Antibody Fv variants against a cystatin-B-like protein

The target is a cystatin-B-like protein from Anura, with the sequence: MAMVGGLGKSKPADEALQTLCDQVRPEVEAREGRTFSTFTAVECKTQVVSGTNYFIKVQVSDDEFIHVRVHKALPHEQGKLTLSACQGGKTKQDEILHF

The starting antibody Fv, numbered sequentially along each chain, is: VH: EVQLVESGGGLVQPGGSLRLSCAASGFTSDIDNTHWVRQAPGKGLEWVASIFHPVNYKSYADSVKGRFTISADTSKNTAYLQMNSLRAEDTAVYYCARYGQLKDGRSTNAFDYWGQGTLVTVSS VL: DIQMTQSPSSLSASVGDRVTITCRASQSYSNYLAWYQQKPGKAPKLLIYSASTLQSGVPSRFSGSRSGTDFTLTISSLQPEDFATYYCQQKESSLYTFGQGTKVEIK

Co-folded model of the target and the binder:
């Protein structure tokens, strides 16, 4: 079984995660069909695959959150970022789950 | 107050082309996210295409990809659907619809205003 | 691609009846499901968005709910103006899929 790593423990976002989020922000806005005034990463879980999957809770307003999955490729692929999925309509209390 | 008016429908032969227009009035930001939905006679609704104008992002149903092109002209507050290589199965009433936005900037993620439709008939 | 299976395809009911219509999504990553009412010769009208939120101006006898990939529209007490065709619609990413429709007819 070519098993990838399990979903890691949730960690607070840092500047590196925010930089990663900022790079995929335009595609998130396109998929959601609107622009955001706020796009702040607040926490994430990671999964080891061929590269890393980042499951990120992003705050887009005082009480609105979006869960975003981003794949970061291995270093020999220059760590290319790919927006894999978005789940809108989340709250602060919604736990990041595998999607 | 909020109105969407479709035009440009008509009778066309297979292989022909038509351009549909969706003119919006009573708002200016609402053409930012415009959709086309069609309904063949006696059939259900089928989403066709969308444009999210702020980043010029377009999306198409597989059934029309490569044949239809959606566009918008904000100076005229109008969206367009260019339909090429038309087939009999493209016969339908074509609605334009607004992607809903709430006062606080959130989205309904649904279509809250619709035009009354324009009929396209593709027949020999 | 997401497929929406809407059931039943038609039903007959009397004024005052409780009516339930179900849409099942083949997959769903979001709560972006809407319900529309359409009368002959008219454009669809939005009833419910985000699975369970009532659109402004829609009577409270309409309600929506979700259990996993199963979405339900309920009309608690059918009125004469509710005889129409109902559609669900799922949004996933930038793709939109309608159910096949449920025609609600007078018994």

All structures and outcomes here are computed rather than measured, with each effect judged by comparing one predicted interface with another.

The first variant swaps heavy Val55 to Tyr in CDR-H2, and it ranks far higher than the starting design. The start cannot be placed on the target with confidence, whereas Tyr55 lies against target Pro26 and Ala30 and hydrogen-bonds to target Glu29. A ring with a polar tip probably suits this helix because it can cover the small nonpolar side chains and also reach the acid. This variant becomes the current lead.

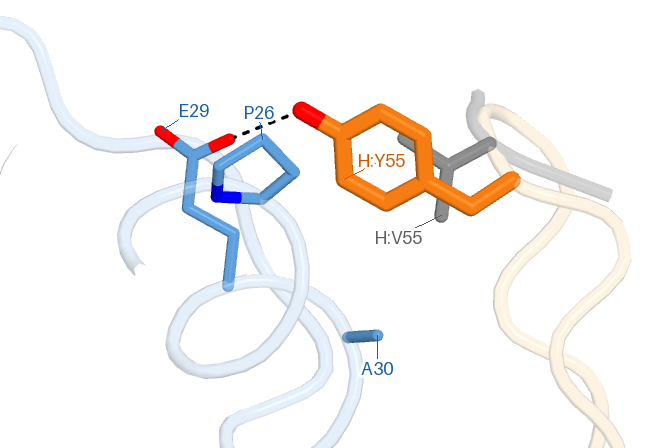
Heavy Val55 to Tyr beside target Pro26, Glu29 and Ala30, with the old side chain in gray, the new one in orange and target residues in blue. Only one of the repeated predictions is pictured each time, with dashes for its possible hydrogen bonds; a bond that most other predictions lack is treated as absent in the text.

Swapping heavy Phe52 to His, heavy Asn109 to Trp and light Asn31 to Thr is predicted to be very harmful. In the current lead, Phe52 of CDR-H2 covers target Glu29, Ala30 and Gly33 through Thr35, Asn109 of CDR-H3 only grazes the target, and Asn31 of CDR-L1 pairs its backbone with that of target Gly88. The variant has no reliable placement, so contacts cannot show which swap is responsible, and none is kept.

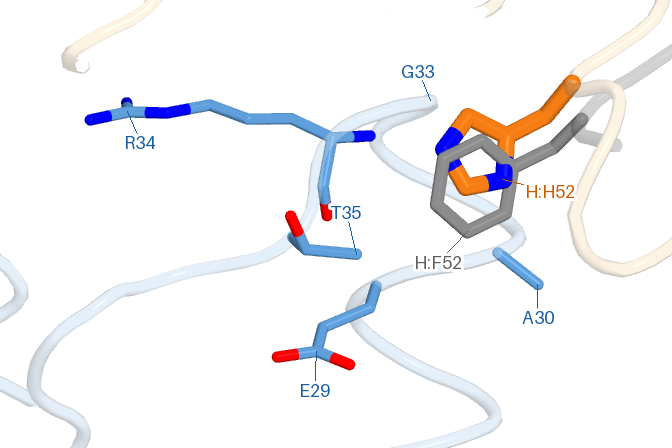
Heavy Phe52 to His, with target Glu29, Ala30, Gly33, Arg34 and Thr35.

A variant combining heavy Phe52 to Ile, light Tyr29 to Ile and light Lys91 to Asp comes out far behind in the prediction. Its position on the target is uncertain. Besides the Phe52 ring, it gives up the Tyr29 ring that rests on target Gln87 and Phe99, and the Lys91 side chain that bonds to the backbone of target Arg31. Asp91 might also be repelled by nearby target Glu32. The current lead stays.

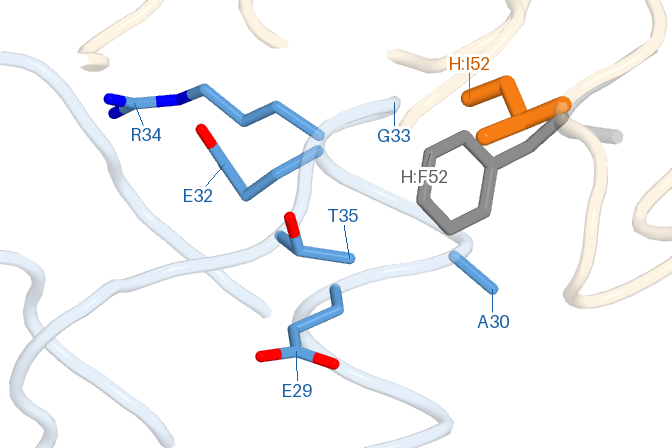
Heavy Phe52 to Ile, laid onto the earlier design's pose, with target Glu29, Ala30 and Glu32 through Thr35.

On its own, heavy Tyr55 to Phe is disfavored by the calculation. The ring still meets target Pro26 and Ala30 and also touches Glu29 and Thr35, but without the hydroxyl it cannot hydrogen-bond to Glu29. New bonds from heavy Asn33 and Tyr99 to the target backbone do not make up the difference. This suggests that the hydroxyl itself matters, and Tyr55 is retained.

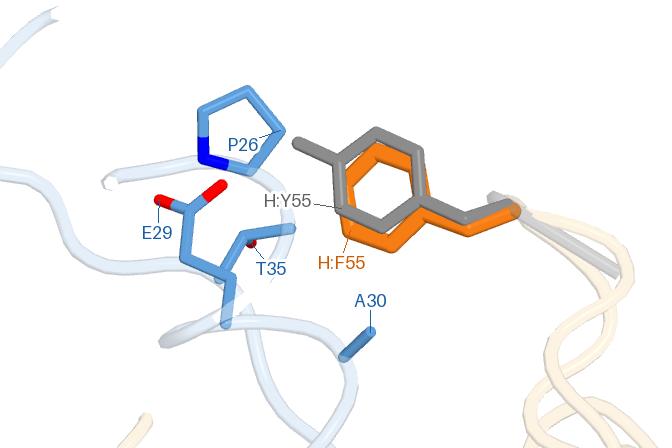
Heavy Tyr55 to Phe, with target Pro26, Glu29, Ala30 and Thr35.

Together, heavy Ser107 to Val, light Ser52 to Thr and light Ser93 to Asp are predicted to be helpful. In CDR-L3, Ser93 only brushes target Arg31 and Cys86, while Asp93 forms a salt bridge with Arg31. Val107 in CDR-H3 leans on target Arg34 as the serine did, and light position 52 has no lasting contact either way. The charge pair is a plausible source of the gain, though it is not tested alone. All three swaps enter the current lead.

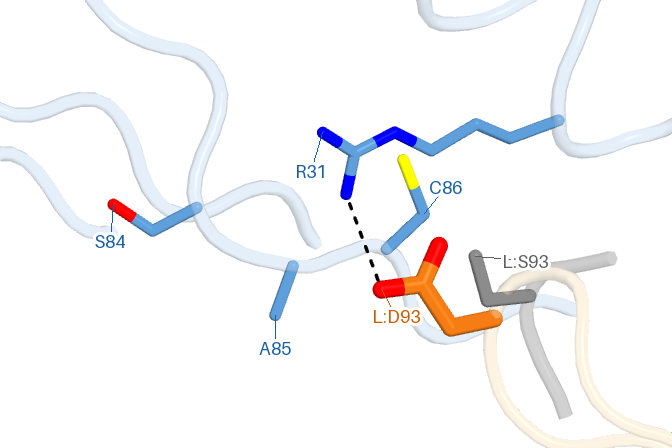
Light Ser93 to Asp, with target Arg31, Ser84, Ala85 and Cys86.

With heavy Asn109 to Val and light Tyr32 to His, the design ranks higher and becomes the current lead. Val109 settles against target Arg34, which the asparagine hardly reached, perhaps using the nonpolar stem of the arginine. His32 in CDR-L1 keeps the tyrosine's hydrogen bond to target Glu32 and its contact with Gly88. Elsewhere, heavy Tyr99 gains a bond to the target backbone and heavy Asn33 loses its own. The two swaps' contributions cannot be separated.

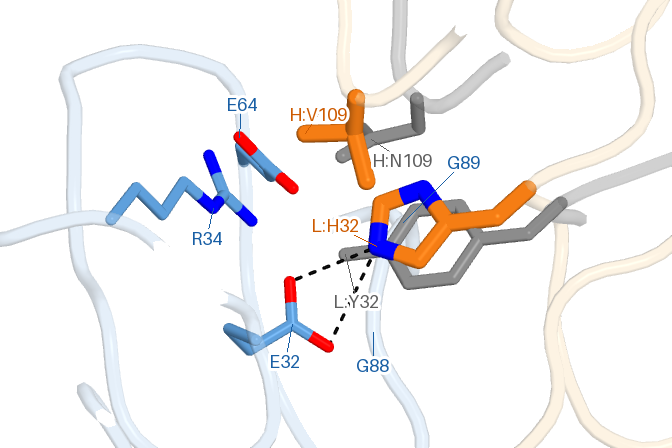
Light Tyr32 to His and heavy Asn109 to Val, with target Glu32, Arg34, Glu64 and Gly88.

In CDR-L1, the pair light Ser28 to Asn and light Tyr29 to Ser is favored by the calculation. Asn28 lightly touches target Gln87, Leu97 and His98, where the serine had no stable contact. Tyr29 by now only skims target Gln87 and Lys90, and Ser29 instead hydrogen-bonds through its backbone to Lys90. A smaller side chain may let the loop sit more comfortably. Both swaps are carried forward.

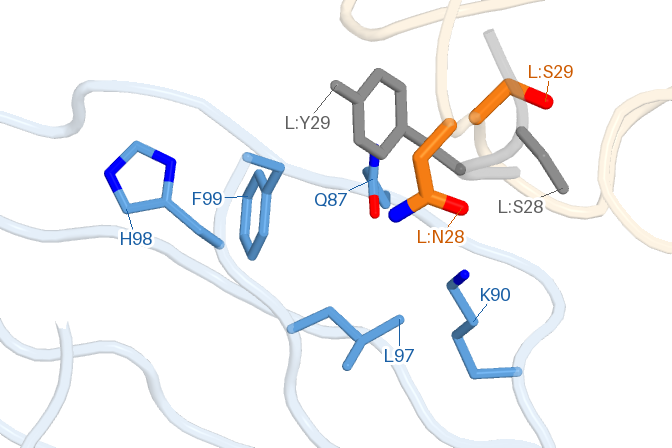
Light Ser28 to Asn and light Tyr29 to Ser, with target Gln87, Lys90, Leu97 and His98.

Changing light Ser30 to Arg, light His32 to Tyr and light Asp93 to Tyr ranks far lower, so the current lead stands. Ser30 fits against target Gln87 and Gly88, but Arg30 scarcely reaches Gln87. Tyr93 trades the salt bridge with target Arg31 for contact with Ala85, and light Asn31 loses its backbone pairing with target Gly88. These losses seem to outweigh a new hydrogen bond from Tyr32 to target Arg34.

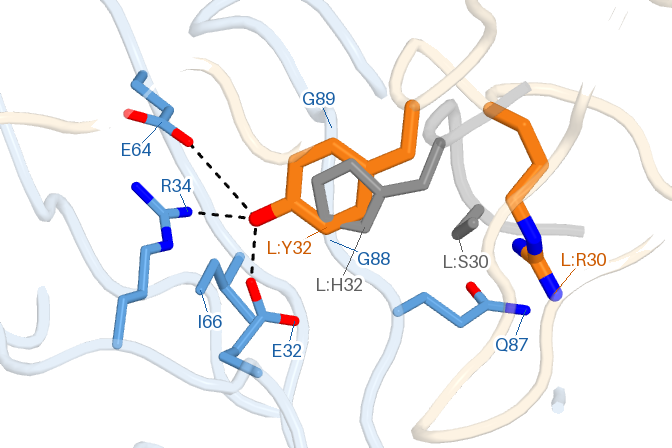
Light His32 to Tyr and light Ser30 to Arg, with target Glu32, Arg34, Gln87 and Gly88.

The swaps light Ser29 to Gln and light Ser30 to Met come out behind in the prediction and are dropped. Gln29 rests on target Gln87 but gives up the backbone bond to Lys90, and Met30 leaves target Gln87 and Gly88 for a faint contact with Lys90. The bonds from light Asn31 to target Gly88 and from light Glu92 to target Gln87 also disappear. Longer side chains may hold this loop away from the target backbone.

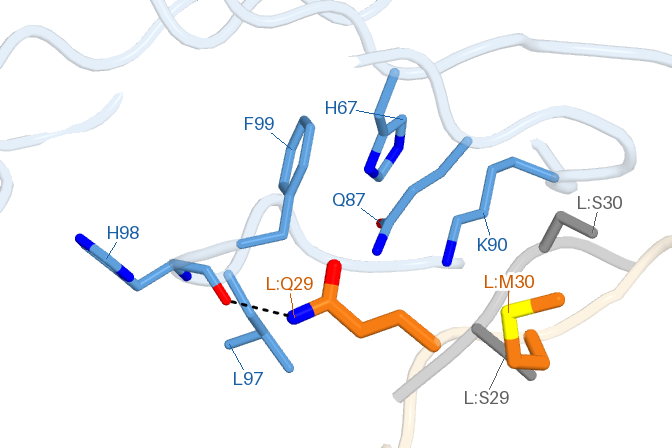
Light Ser29 to Gln and light Ser30 to Met, with the old binder laid onto the new pose near target Gln87, Lys90 and Leu97.

The calculation strongly disfavors heavy Tyr55 to Val combined with heavy Val109 to Lys. Val55 reaches only target Pro26, losing Glu29 and Ala30, while Lys109 leaves target Arg34 to form a salt bridge with Glu32. The Fv shifts, breaking the salt bridge from heavy Arg106 to target Asp63 and the bond from heavy Tyr99 to the target backbone. A new charge pair need not pay for a disturbed interface, and neither swap is kept.

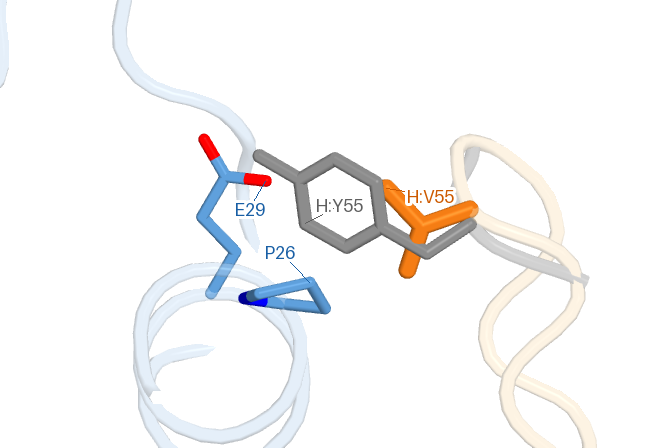
Heavy Tyr55 to Val, with the old binder laid onto the new pose beside target Pro26 and Glu29.

In CDR-H2, heavy Tyr55 to Leu with heavy Tyr57 to Met is predicted to be very harmful. Leu55 keeps only the contact with target Pro26 and cannot hydrogen-bond to Glu29. Met57 still touches target Ala30 but no longer Arg31. As with valine, an aliphatic side chain at position 55 appears to cover too little of the helix, although the second swap may share the blame. The current lead keeps both tyrosines.

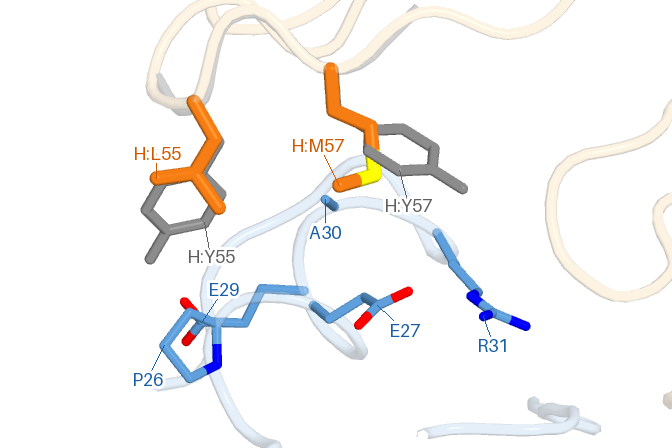
Heavy Tyr55 to Leu and heavy Tyr57 to Met, with target Pro26, Glu29, Ala30 and Arg31.

A variant carrying heavy Tyr99 to Thr and light Asn31 to Phe ranks lower and is set aside. Tyr99 in CDR-H3 bonds to the backbone of target Glu32 and lies on Gly33, and the shorter threonine holds neither contact. Phe31 preserves the backbone pairing with target Gly88 and adds contact with target Lys90 and Asp94, but loses the hydrogen bond to the Gly89 backbone. The extra packing seems a poor substitute for these polar contacts.

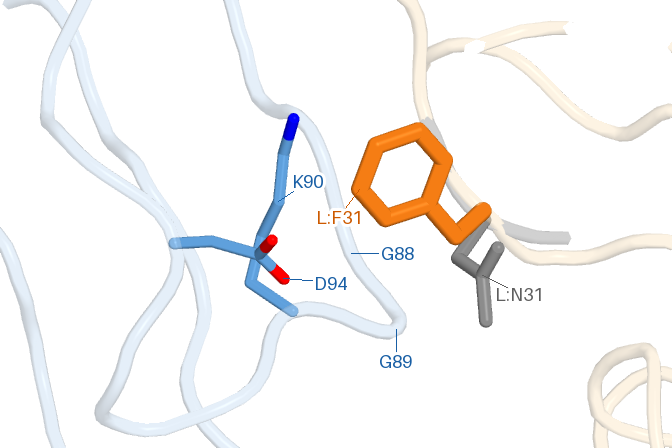
Light Asn31 to Phe, with target Gly88, Gly89, Lys90 and Asp94.

The single swap heavy Tyr57 to Ser is predicted to be harmless, ranking about level with the current lead. The tyrosine lies across target Ala30 and Arg31, whereas serine just grazes Ala30. Either the ring contributes little, or a new bond from light Asp93 to the backbone of target Cys86 offsets its loss. This tolerance makes Leu55 the likelier problem in the earlier pairing with Met57. With no gain from serine, Tyr57 stays.

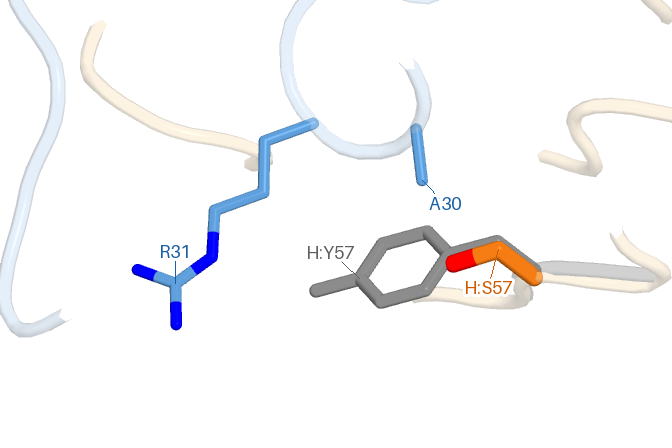
Heavy Tyr57 to Ser, with target Ala30 and Arg31.

Swapping heavy Asn33 to Tyr and light His32 to Arg puts the design far behind in the prediction. Tyr33 in CDR-H1 sits more closely on target Gly33 and bonds to the backbone of Ala30. Arg32 forms salt bridges with target Glu32 and Glu64, but also approaches the positive charge of Arg34. Meanwhile heavy Phe52 loses part of its packing and heavy Tyr99 its hydrogen bond. Repulsion or crowding could explain the result, and the current lead is unchanged.

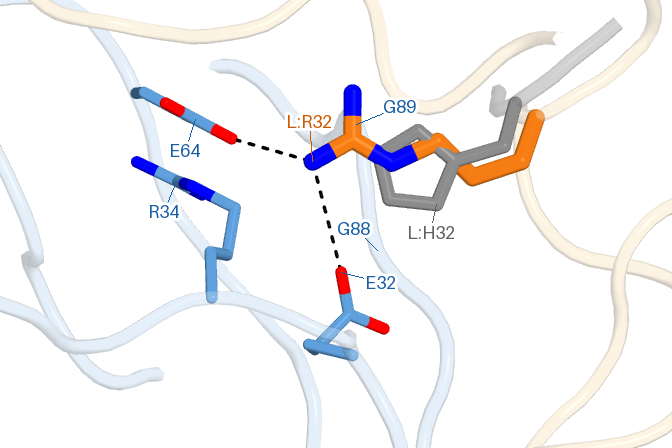
Light His32 to Arg, with target Glu32, Arg34, Glu64, Gly88 and Gly89.

Heavy Asp32 to Gly together with light Glu92 to Gln is strongly disfavored by the calculation and is not adopted. Gln92 in CDR-L3 still touches target Gln87 but lacks the glutamate's hydrogen bond to it. Heavy position 32 makes no lasting contact before or after, yet heavy Tyr99 lets go of target Glu32 and Gly33. Glycine might loosen CDR-H1 and its neighbors, but the contacts do not fully explain so large a drop.

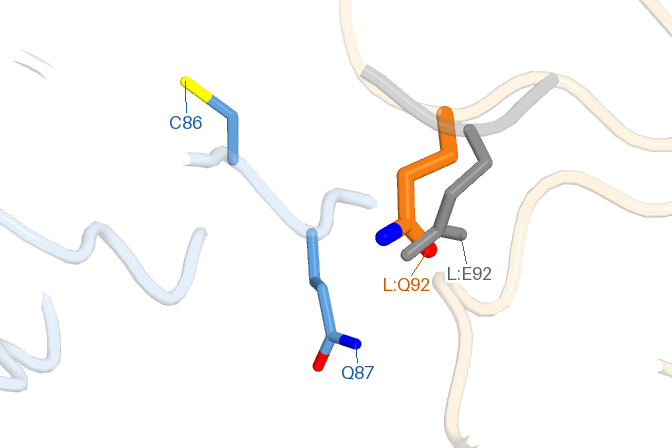
Light Glu92 to Gln, with target Cys86 and Gln87.

Light Asn28 to Met comes out about even in the prediction. In place of the asparagine's glancing contacts, Met28 rests on target Leu97 and bonds through its backbone to target Gln87. The closer contact brings no clear benefit, which suggests a tolerant position at the edge of the site. The current lead keeps Asn28.

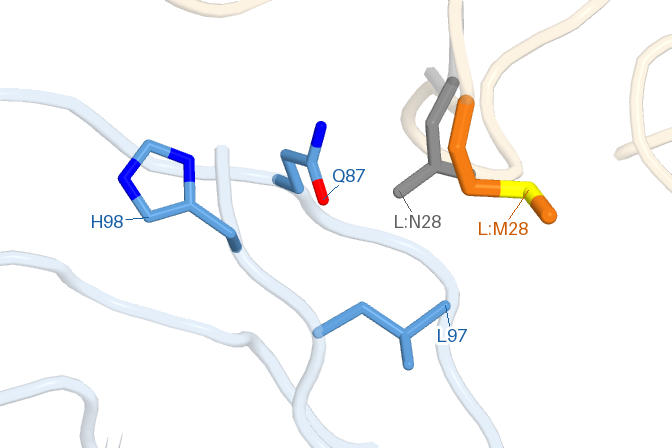
Light Asn28 to Met, with target Gln87, Leu97 and His98.

The combination of heavy Asn33 to Leu and light Ser94 to Asp ranks lower and is not kept. Asp94 touches target Arg31 as the serine did, without forming a salt bridge. Leu33 makes fuller contact with target Gly33, but heavy Tyr99 loses its hold on target Glu32 and Gly33, and heavy Val107 leaves target Arg34. Like tyrosine, leucine at position 33 may compete with Tyr99 for space, though neither is tested alone.

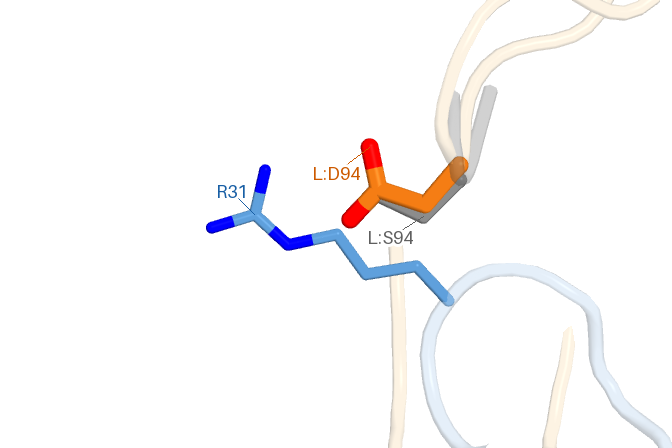
Light Ser94 to Asp, with target Arg31.

The best design overall is the current lead, carrying heavy Tyr55, Val107 and Val109 and light Asn28, Ser29, His32, Thr52 and Asp93. It ranks far higher than the start, and its interface is predicted with confidence. Its sequence is: VH: EVQLVESGGGLVQPGGSLRLSCAASGFTSDIDNTHWVRQAPGKGLEWVASIFHPYNYKSYADSVKGRFTISADTSKNTAYLQMNSLRAEDTAVYYCARYGQLKDGRVTVAFDYWGQGTLVTVSS VL: DIQMTQSPSSLSASVGDRVTITCRASQNSSNHLAWYQQKPGKAPKLLIYSATTLQSGVPSRFSGSRSGTDFTLTISSLQPEDFATYYCQQKEDSLYTFGQGTKVEIK

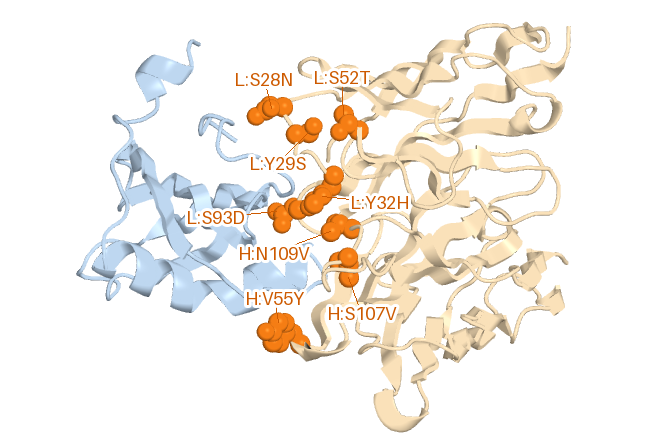
The whole final complex, with the target in pale blue, the binder in pale orange and side chains that differ from the start as orange spheres.

Against this target, the predictions favor heavy-chain aromatic rings over the helix and loop running from target Pro26 to Thr35. The clearest case is heavy Tyr55, whose ring covers the helix while its hydroxyl reaches target Glu29. The other preferences rest on combined swaps and are less certain. They include heavy Phe52 and Tyr99 around target Gly33, and small nonpolar side chains at heavy 107 and 109 against target Arg34. Heavy Arg106, never varied, supplies a modelled salt bridge to target Asp63.

On the light chain, the predictions favor small residues at 29 and 30, with Asn31 paired to the backbone of target Gly88. They also favor His32 and Lys91 beside target Glu32, Glu92 bonding to target Gln87, and an acid at 93 facing target Arg31. Heavy 57 tolerates serine and light 28 tolerates methionine. The changes to avoid, by these calculations, are removing the hydroxyl or ring of heavy Tyr55, replacing heavy Phe52 or Tyr99, adding bulk at heavy 33 or light 29 and 30, and placing a positive charge at light 32 or heavy 109, near target Arg34.